# Fitting a minibinder to a DUF2790 domain

A surface that mixes oily and charged side chains poses a chemical problem: a partner must cover the former while compensating the latter for any water they lose. This site, formed by strands and loops of a bacterial DUF2790 domain-containing protein, is such a surface. All structures and effects here come from computation, with no experiment to confirm them.

Target: MNVSKYLVAFVLLGGASFAQAKVSVEKLNEKYQNESTVTMREYAASTGKPAPLIRDYAYGMKIDVAKLVHTTKDISTCGNFKKIMSYEDSQGTLHSVRYTMQGQCVNQR

Starting 91-residue binder: DELFEPLGGPVLPFSPNASPAARRAIRRFIREFLRERRVSRRERRRYRRRFRRIARRYGVERVFVLVPYRAPSGEELIAEFSYRAGEPDPQ

Backbone model:
């Protein structure tokens, strides 16, 4: 009985820690995306322009950046994370593009 | 050490107030990076530091360049080269 308790607790603790770290990156992705959406709604309103929808980057996508308006923060992780770049094109139209970056590990050479 | 493959395609040198010389230097840097067949994480960090030195030398206020690359997993990712005057270098 006591051995079973320790084994169950160890597995649950290990599993919870791993799942919690993954959820934290996903939670930050969502948080920063929401911040980008709010920022671009306010910017669009202040400039009399439609707020942009977020499009996922695809290779070959035409991107015309005349003015960079906002970028989301990097996430401190070894894995991948999402970033959103929002900009005005040469016609003054607002765009938001989401892409995936690989994180930086402090001790990784 | 994982090796990453730079892809060709859309590169966004974003520096609306940069001098023609600065723009040429940035384009030359990106062309050099794209000629690499494979780069490690360490090599990408060195390229990012060099990019910032170039931007600083030419007095660029702000520049932001996205370069697609393929991870060893086959996943397409973005390498970001960025610089803003007055910001400390990332650690």
């Amino acid at each position: 009985m006591n051995v079973s308790k320790y084994l169950v607790a160890f597995v649950l603790l290990g599993g919870a820690s791993f799942a919690q770290a993954k959820v934290s990156v996903e939670k930050l992705n969502e948080k920063y995306q929401n911040e980008s959406t709010v920022t671009m709604r306010e910017y669009a309103a202040s400039t009399g322009k439609p707020a942009p929808l977020i499009r996922d980057y695809a290779y070959g996508m035409k991107i015309d950046v005349a003015k960079l308006v906002h970028t989301t923060k990097d996430i401190s992780t070894c894995g991948n994370f999402k970033k959103i770049m929002s900009y005005e094109d040469s016609q003054g139209t607002l765009h938001s593009v989401r892409y995936t970056m690989q994180g930086q590990c402090v001790n990784q050479r | 050490d994982e090796l990453f493959e730079p892809l060709g395609g859309p590169v966004l040198p974003f520096s609306p107030n940069a001098s023609p010389a600065a723009r040429r230097a940035i384009r030359r840097f990106i062309r050099e990076f794209l000629r690499e067949r494979r780069v490690s994480r360490r090599e990408r960090r060195r390229y990012r530091r060099r990019f910032r030195r170039i931007a600083r030398r030419y007095g660029v206020e702000r520049v932001f360049v996205l370069v697609p690359y393929r991870a060893p997993s086959g996943e397409e990712l973005i390498a970001e080269f960025s610089y803003r005057a007055g910001e400390p270098d990332p650690q």

Each mutant is built from and compared with the reference, the best design up to that point.

## A binder loop and the third strand

Does p.Pro90Asp make this binder stickier to the target?

Prediction: No, about equally sticky. Neither proline nor aspartate at this binder loop position touches the target steadily, so the new charge has no evident partner. The starting design remains the reference.

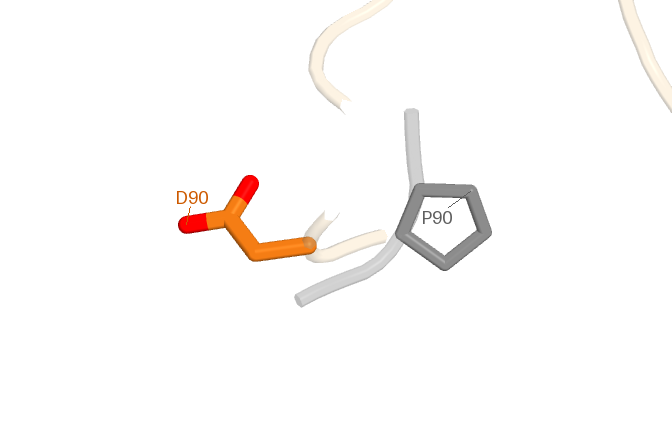
Close-up of p.Pro90Asp, with no target residue near enough to draw; close-ups show old side chains in gray, new ones in orange and target residues in blue. Throughout, dashed lines are the polar contacts of just the one model drawn; only those that persist from model to model count as bonds in the text.

Do p.Glu36Pro and p.Glu80Gln render the binder less effective at binding?

Prediction: Yes, less effective, so both are dropped. Binder loop position 36 has no steady contact either way. On the binder's third strand, Glu80 forms a salt bridge with target Lys83, despite target Asp74 nearby. Glutamine keeps the hydrogen bond to target Tyr99 and the packing on Met101 but loses that bridge, a plausible cause, though the proline may contribute.

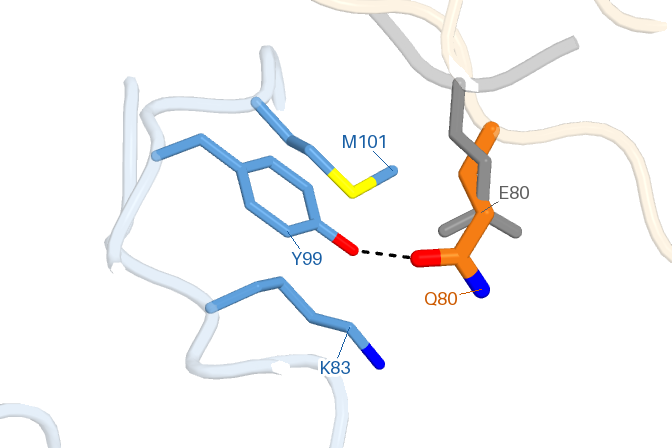
The p.Glu80Gln swap beside target Lys83, Tyr99 and Met101.

If p.Glu80Gln and p.Asp89Glu were the only differences from the reference, would binding remain the same?

Prediction: No, it would decrease, and neither is kept. Binder loop position 89 makes no steady contact before or after, while the bridge to target Lys83 disappears again. The repeat suggests that glutamate's charge is worth more than relief from target Asp74's repulsion.

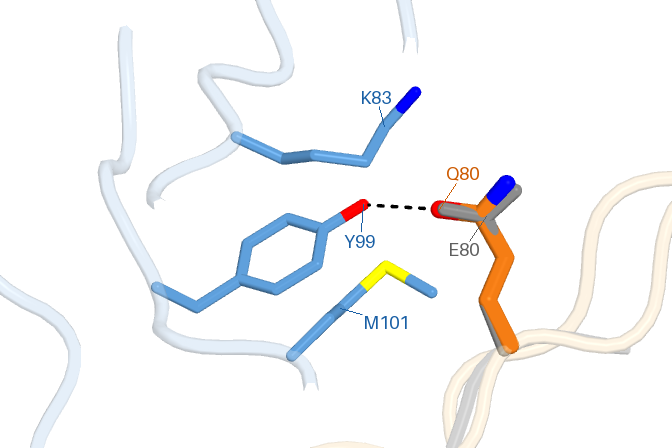
Target Lys83, Tyr99 and Met101 around p.Glu80Gln.

Is it correct to say that the mutant with p.Pro10Ala and p.Glu80Asn outperforms the reference?

Prediction: Incorrect; it underperforms by a wide margin and is discarded. Pro10, on the binder's first strand, only grazes target Tyr57. Asparagine is neutral and shorter than glutamate, so it may serve target Lys83 and Tyr99 poorly, but no reliable bound structure emerges to check this.

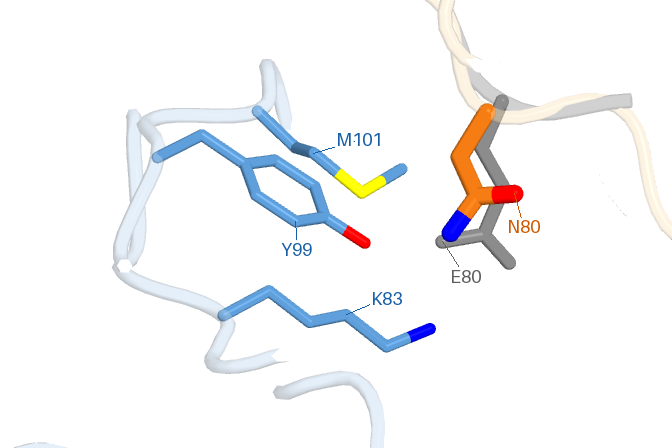
The p.Glu80Asn swap, laid onto the earlier design's pose, with target Lys83, Tyr99 and Met101.

## The second strand

After p.Leu66Phe, how well does this binder bind?

Prediction: Probably less well than before, so leucine stays. Binder Leu66 packs against target Met85 and Tyr99. Phenylalanine keeps these and reaches target Tyr57, while binder Pro68 and Glu76 gain contacts with target Tyr57 and Tyr59, respectively. These gains do not explain the decline; perhaps the rigid ring fits awkwardly.

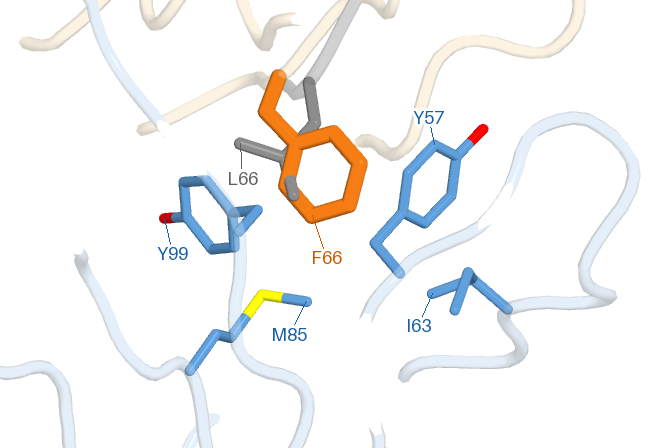
The p.Leu66Phe swap among target Tyr57, Ile63, Met85 and Tyr99.

What does p.Phe64Leu do to binding?

Prediction: It leaves binding essentially unchanged and is not adopted. Binder Phe64 rests on target Leu68, Thr71 and Met85. Leucine gives up Thr71 but still covers the other two, suggesting that nonpolar bulk matters more here than aromaticity.

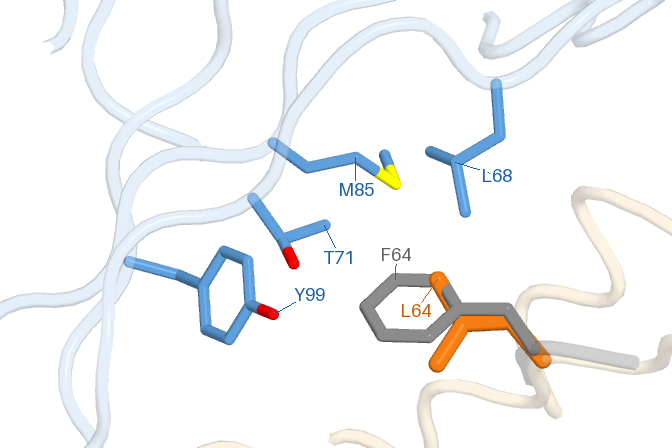
The p.Phe64Leu swap with target Leu68, Thr71, Met85 and Tyr99.

## The second helix and third strand

Do p.Arg44His and p.Glu80Val make this binder stickier?

Prediction: No, far less sticky, and both are dropped. Arg44, on the binder's second helix, hydrogen-bonds to target Gln102. Histidine has less reach, and valine cannot replace Glu80's polar bonds. The mutant's placement is too uncertain to separate these possible causes.

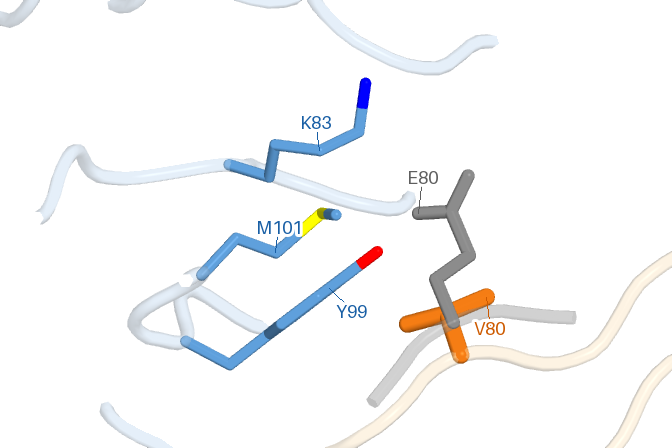
The p.Glu80Val swap near target Lys83, Tyr99 and Met101.

Does p.Glu76Ala render the binder less effective?

Prediction: No; about equally effective, and the reference stands. Glu76, on the binder's third strand, merely brushes target Tyr59. Alanine makes no steady contact, but there is apparently little to lose.

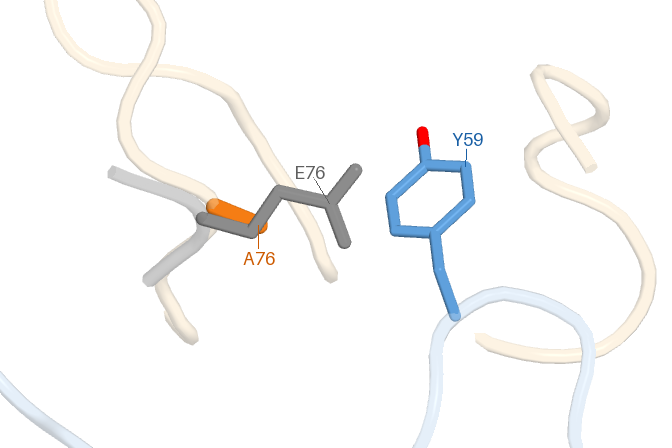
The p.Glu76Ala swap next to target Tyr59.

With p.Arg41Ala and p.Glu80Leu as the only differences, would binding remain the same?

Prediction: No, it would decrease sharply, so neither is kept. Arg41, on the binder's second helix, hydrogen-bonds to target Gln102 and the Gly103 backbone, and packs against Gln102 and Gln108. Both swaps remove polar groups that engage the target. Either could matter, and no dependable pose is found.

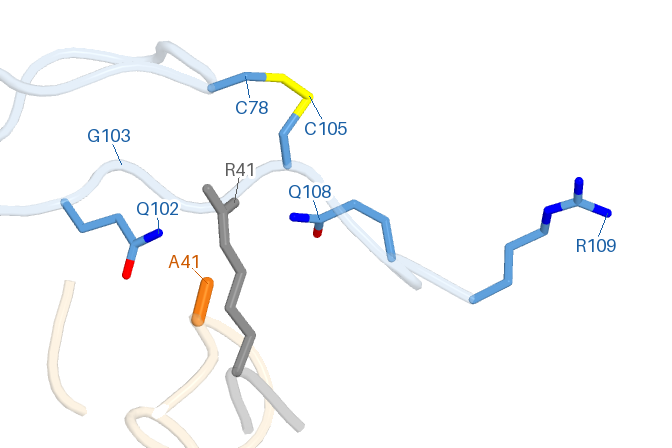
The p.Arg41Ala swap with target Cys78, Gln102, Gly103, Cys105, Gln108 and Arg109.

## Around target Gln102

Is it correct to say that the p.Tyr69Ser mutant outperforms the reference?

Prediction: Correct; it outperforms the reference and replaces it. Tyr69, on the binder's second strand, hardly meets target Gln102, and serine has no steady contact. Elsewhere, binder Glu2 gains a hydrogen bond to Gln102, while binder Arg41 leaves target Gln108. Removing the ring may let neighboring groups settle more favorably.

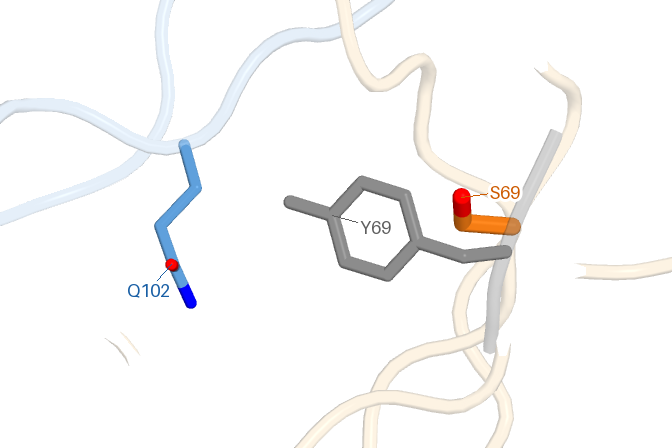
The p.Tyr69Ser swap beside target Gln102.

After p.Leu7Arg and p.Arg44Tyr, how well does this binder bind?

Prediction: Probably better than before, and both swaps enter the reference. In a binder loop, Arg7 packs on target Tyr59 as leucine did. Binder Tyr44 trades arginine's hydrogen bond and packing with target Gln102 for packing on Gln104, whose backbone now hydrogen-bonds to binder Arg45. A ring can lie well against glutamine's flat amide, but neither swap can be credited alone.

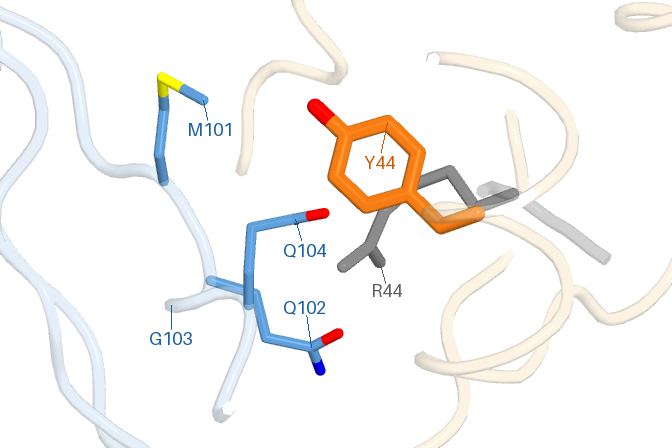
The p.Arg44Tyr swap with target Met101, Gln102, Gly103 and Gln104.

What does p.Leu77Glu do to binding?

Prediction: It impairs binding, so leucine stays. Leu77, on the binder's third strand, packs against target Thr100. Glutamate instead hydrogen-bonds to target Asn80 and Gln102. Meanwhile, binder Arg41 loses its packing on target Gln104 and Cys105, and binder Arg45 its bond to Gln104. The new polar bonds apparently cannot repay these losses.

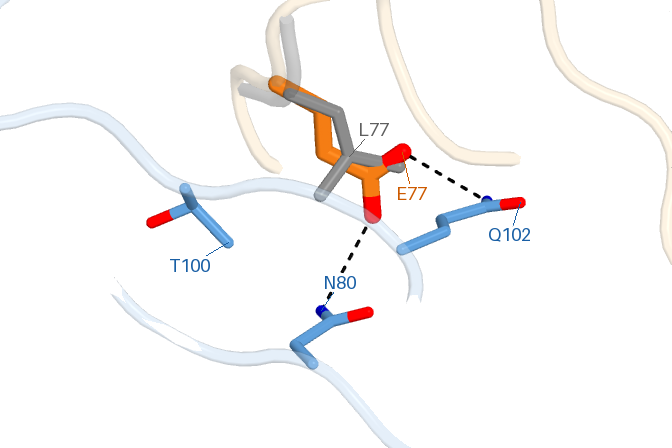
The p.Leu77Glu swap among target Asn80, Thr100 and Gln102.

## The first strand

Does p.Pro13Trp make this binder stickier?

Prediction: Yes, stickier, and this mutant becomes the reference. Binder Pro13 has no steady contact, whereas tryptophan covers target Val65 and Leu68 and hydrogen-bonds to the Ala66 backbone. Its broad ring and NH group seem suited to a greasy patch edged by backbone. Binder Val11 also takes over from Leu12 against target Ile63, and binder Glu2 gains a backbone hydrogen bond with target Gln102.

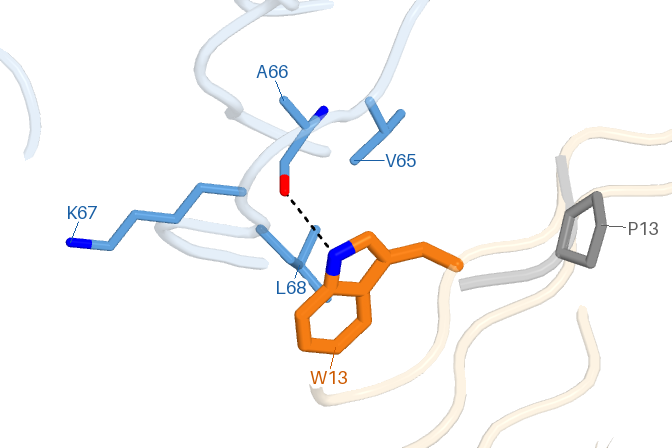
The p.Pro13Trp swap with target Val65, Ala66, Lys67 and Leu68, the old binder laid onto the new pose.

## Helix and strand side chains

Do p.Tyr44Gln and p.Glu80Ile render the binder less effective?

Prediction: Yes, far less effective, and both are dropped. Binder Gln44 loses tyrosine's packing on target Gln104 and only skims Gln102. Binder Ile80 packs on target Tyr99 and Met101 but offers no salt bridge or side-chain hydrogen bond. Binder Glu2 and Arg41 lose contacts too, so the cost may be shared.

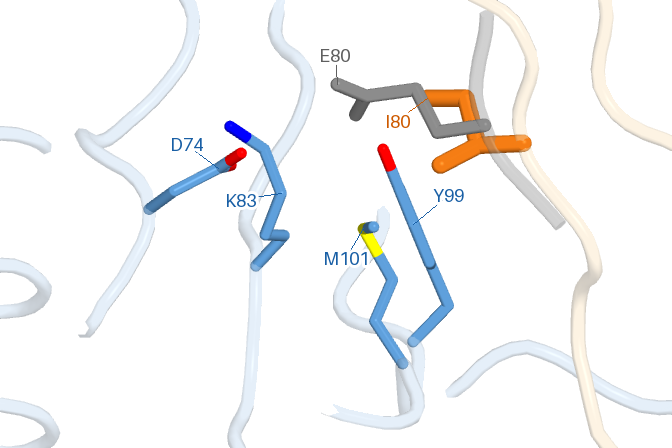
The p.Glu80Ile swap with target Asp74, Lys83, Tyr99 and Met101.

If p.Arg42Asp were the only difference, would binding remain the same?

Prediction: Yes, about the same, so the reference stands. Binder Arg42, on the second helix, lies near target Arg109 in the starting design but has no steady contact in this reference. Nor does aspartate, which probably explains why reversing the charge does so little.

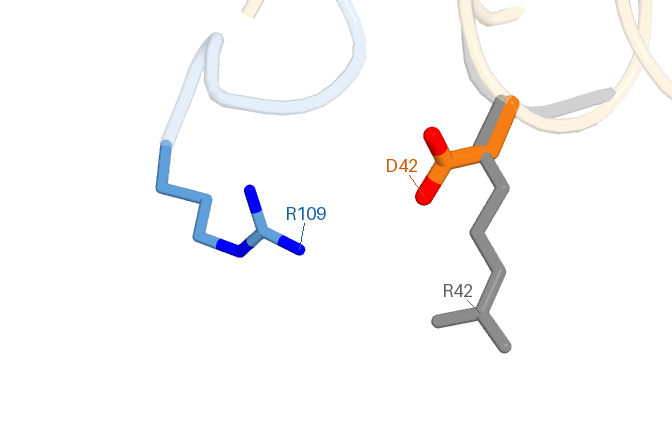
The p.Arg42Asp swap with target Arg109.

Is it correct to say that the p.Ile78Arg mutant outperforms the reference?

Prediction: Incorrect; it underperforms badly and is set aside. At this third-strand binder position, both residues pack on target Tyr57 and Tyr99 and pair backbones with Thr100. Binder Glu2 loses its bond to target Gln102, but the contacts hardly explain so large a drop. Partly burying an unpaired charge is a plausible cost.

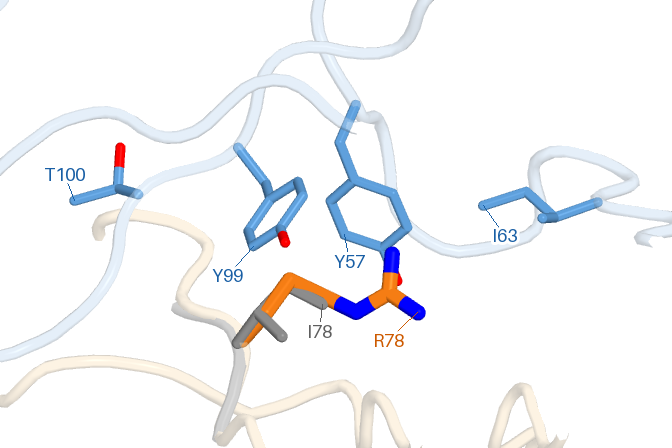
The p.Ile78Arg swap among target Tyr57, Ile63, Tyr99 and Thr100.

After p.Glu75Arg, how well does this binder bind?

Prediction: Probably about as well as before, and glutamate stays. Glu75, on the binder's third strand, hydrogen-bonds to target Asn80, which arginine only grazes. That bond seems dispensable, perhaps because water can replace it.

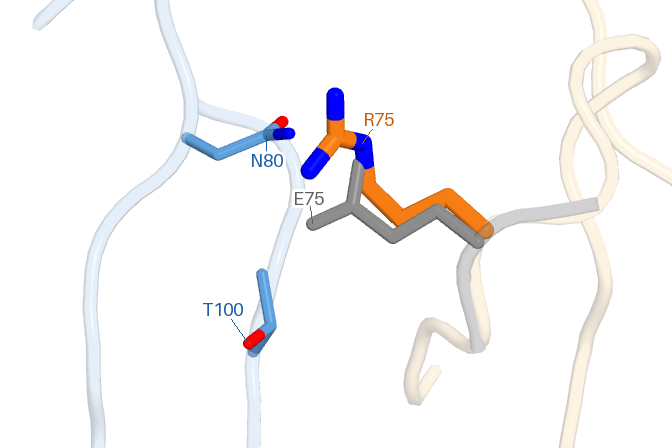
The p.Glu75Arg swap near target Asn80 and Thr100.

## The whole interface

The best design carries p.Leu7Arg, p.Pro13Trp, p.Arg44Tyr and p.Tyr69Ser. It is predicted to bind far better than the starting design, with a confidently modelled interface.

Final binder: DELFEPRGGPVLWFSPNASPAARRAIRRFIREFLRERRVSRREYRRYRRRFRRIARRYGVERVFVLVPSRAPSGEELIAEFSYRAGEPDPQ

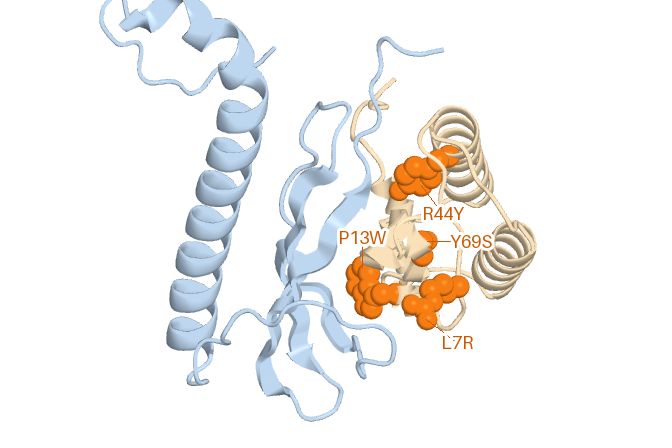
The final complex, with the target pale blue, the binder pale orange and side chains that differ from the start as orange spheres.

The predictions favor nonpolar binder side chains across the target's strands: Ile78 against Tyr57 and Tyr99, Leu66 against Met85 and Tyr99, Leu77 against Thr100, and phenylalanine or leucine at 64 against Leu68 and Met85. Binder Trp13 extends this cover to target Val65 and adds a hydrogen bond.

They also favor binder Glu80 facing target Lys83 and Tyr99. Every mutant replacing it fares worse, although each carries a second swap. Around target Gln104, the favored arrangement has binder Tyr44, introduced together with Arg7, and the backbone-binding Arg41 and Arg45, while binder Arg48 forms a salt bridge with target Asp74. At binder position 69, small serine is preferred to tyrosine.

Binder positions 42, 75, 76 and 90 tolerate the swaps tried. What the predictions advise against in the binder is arginine at 78, glutamate at 77, phenylalanine at 66 and losing the negative charge at 80.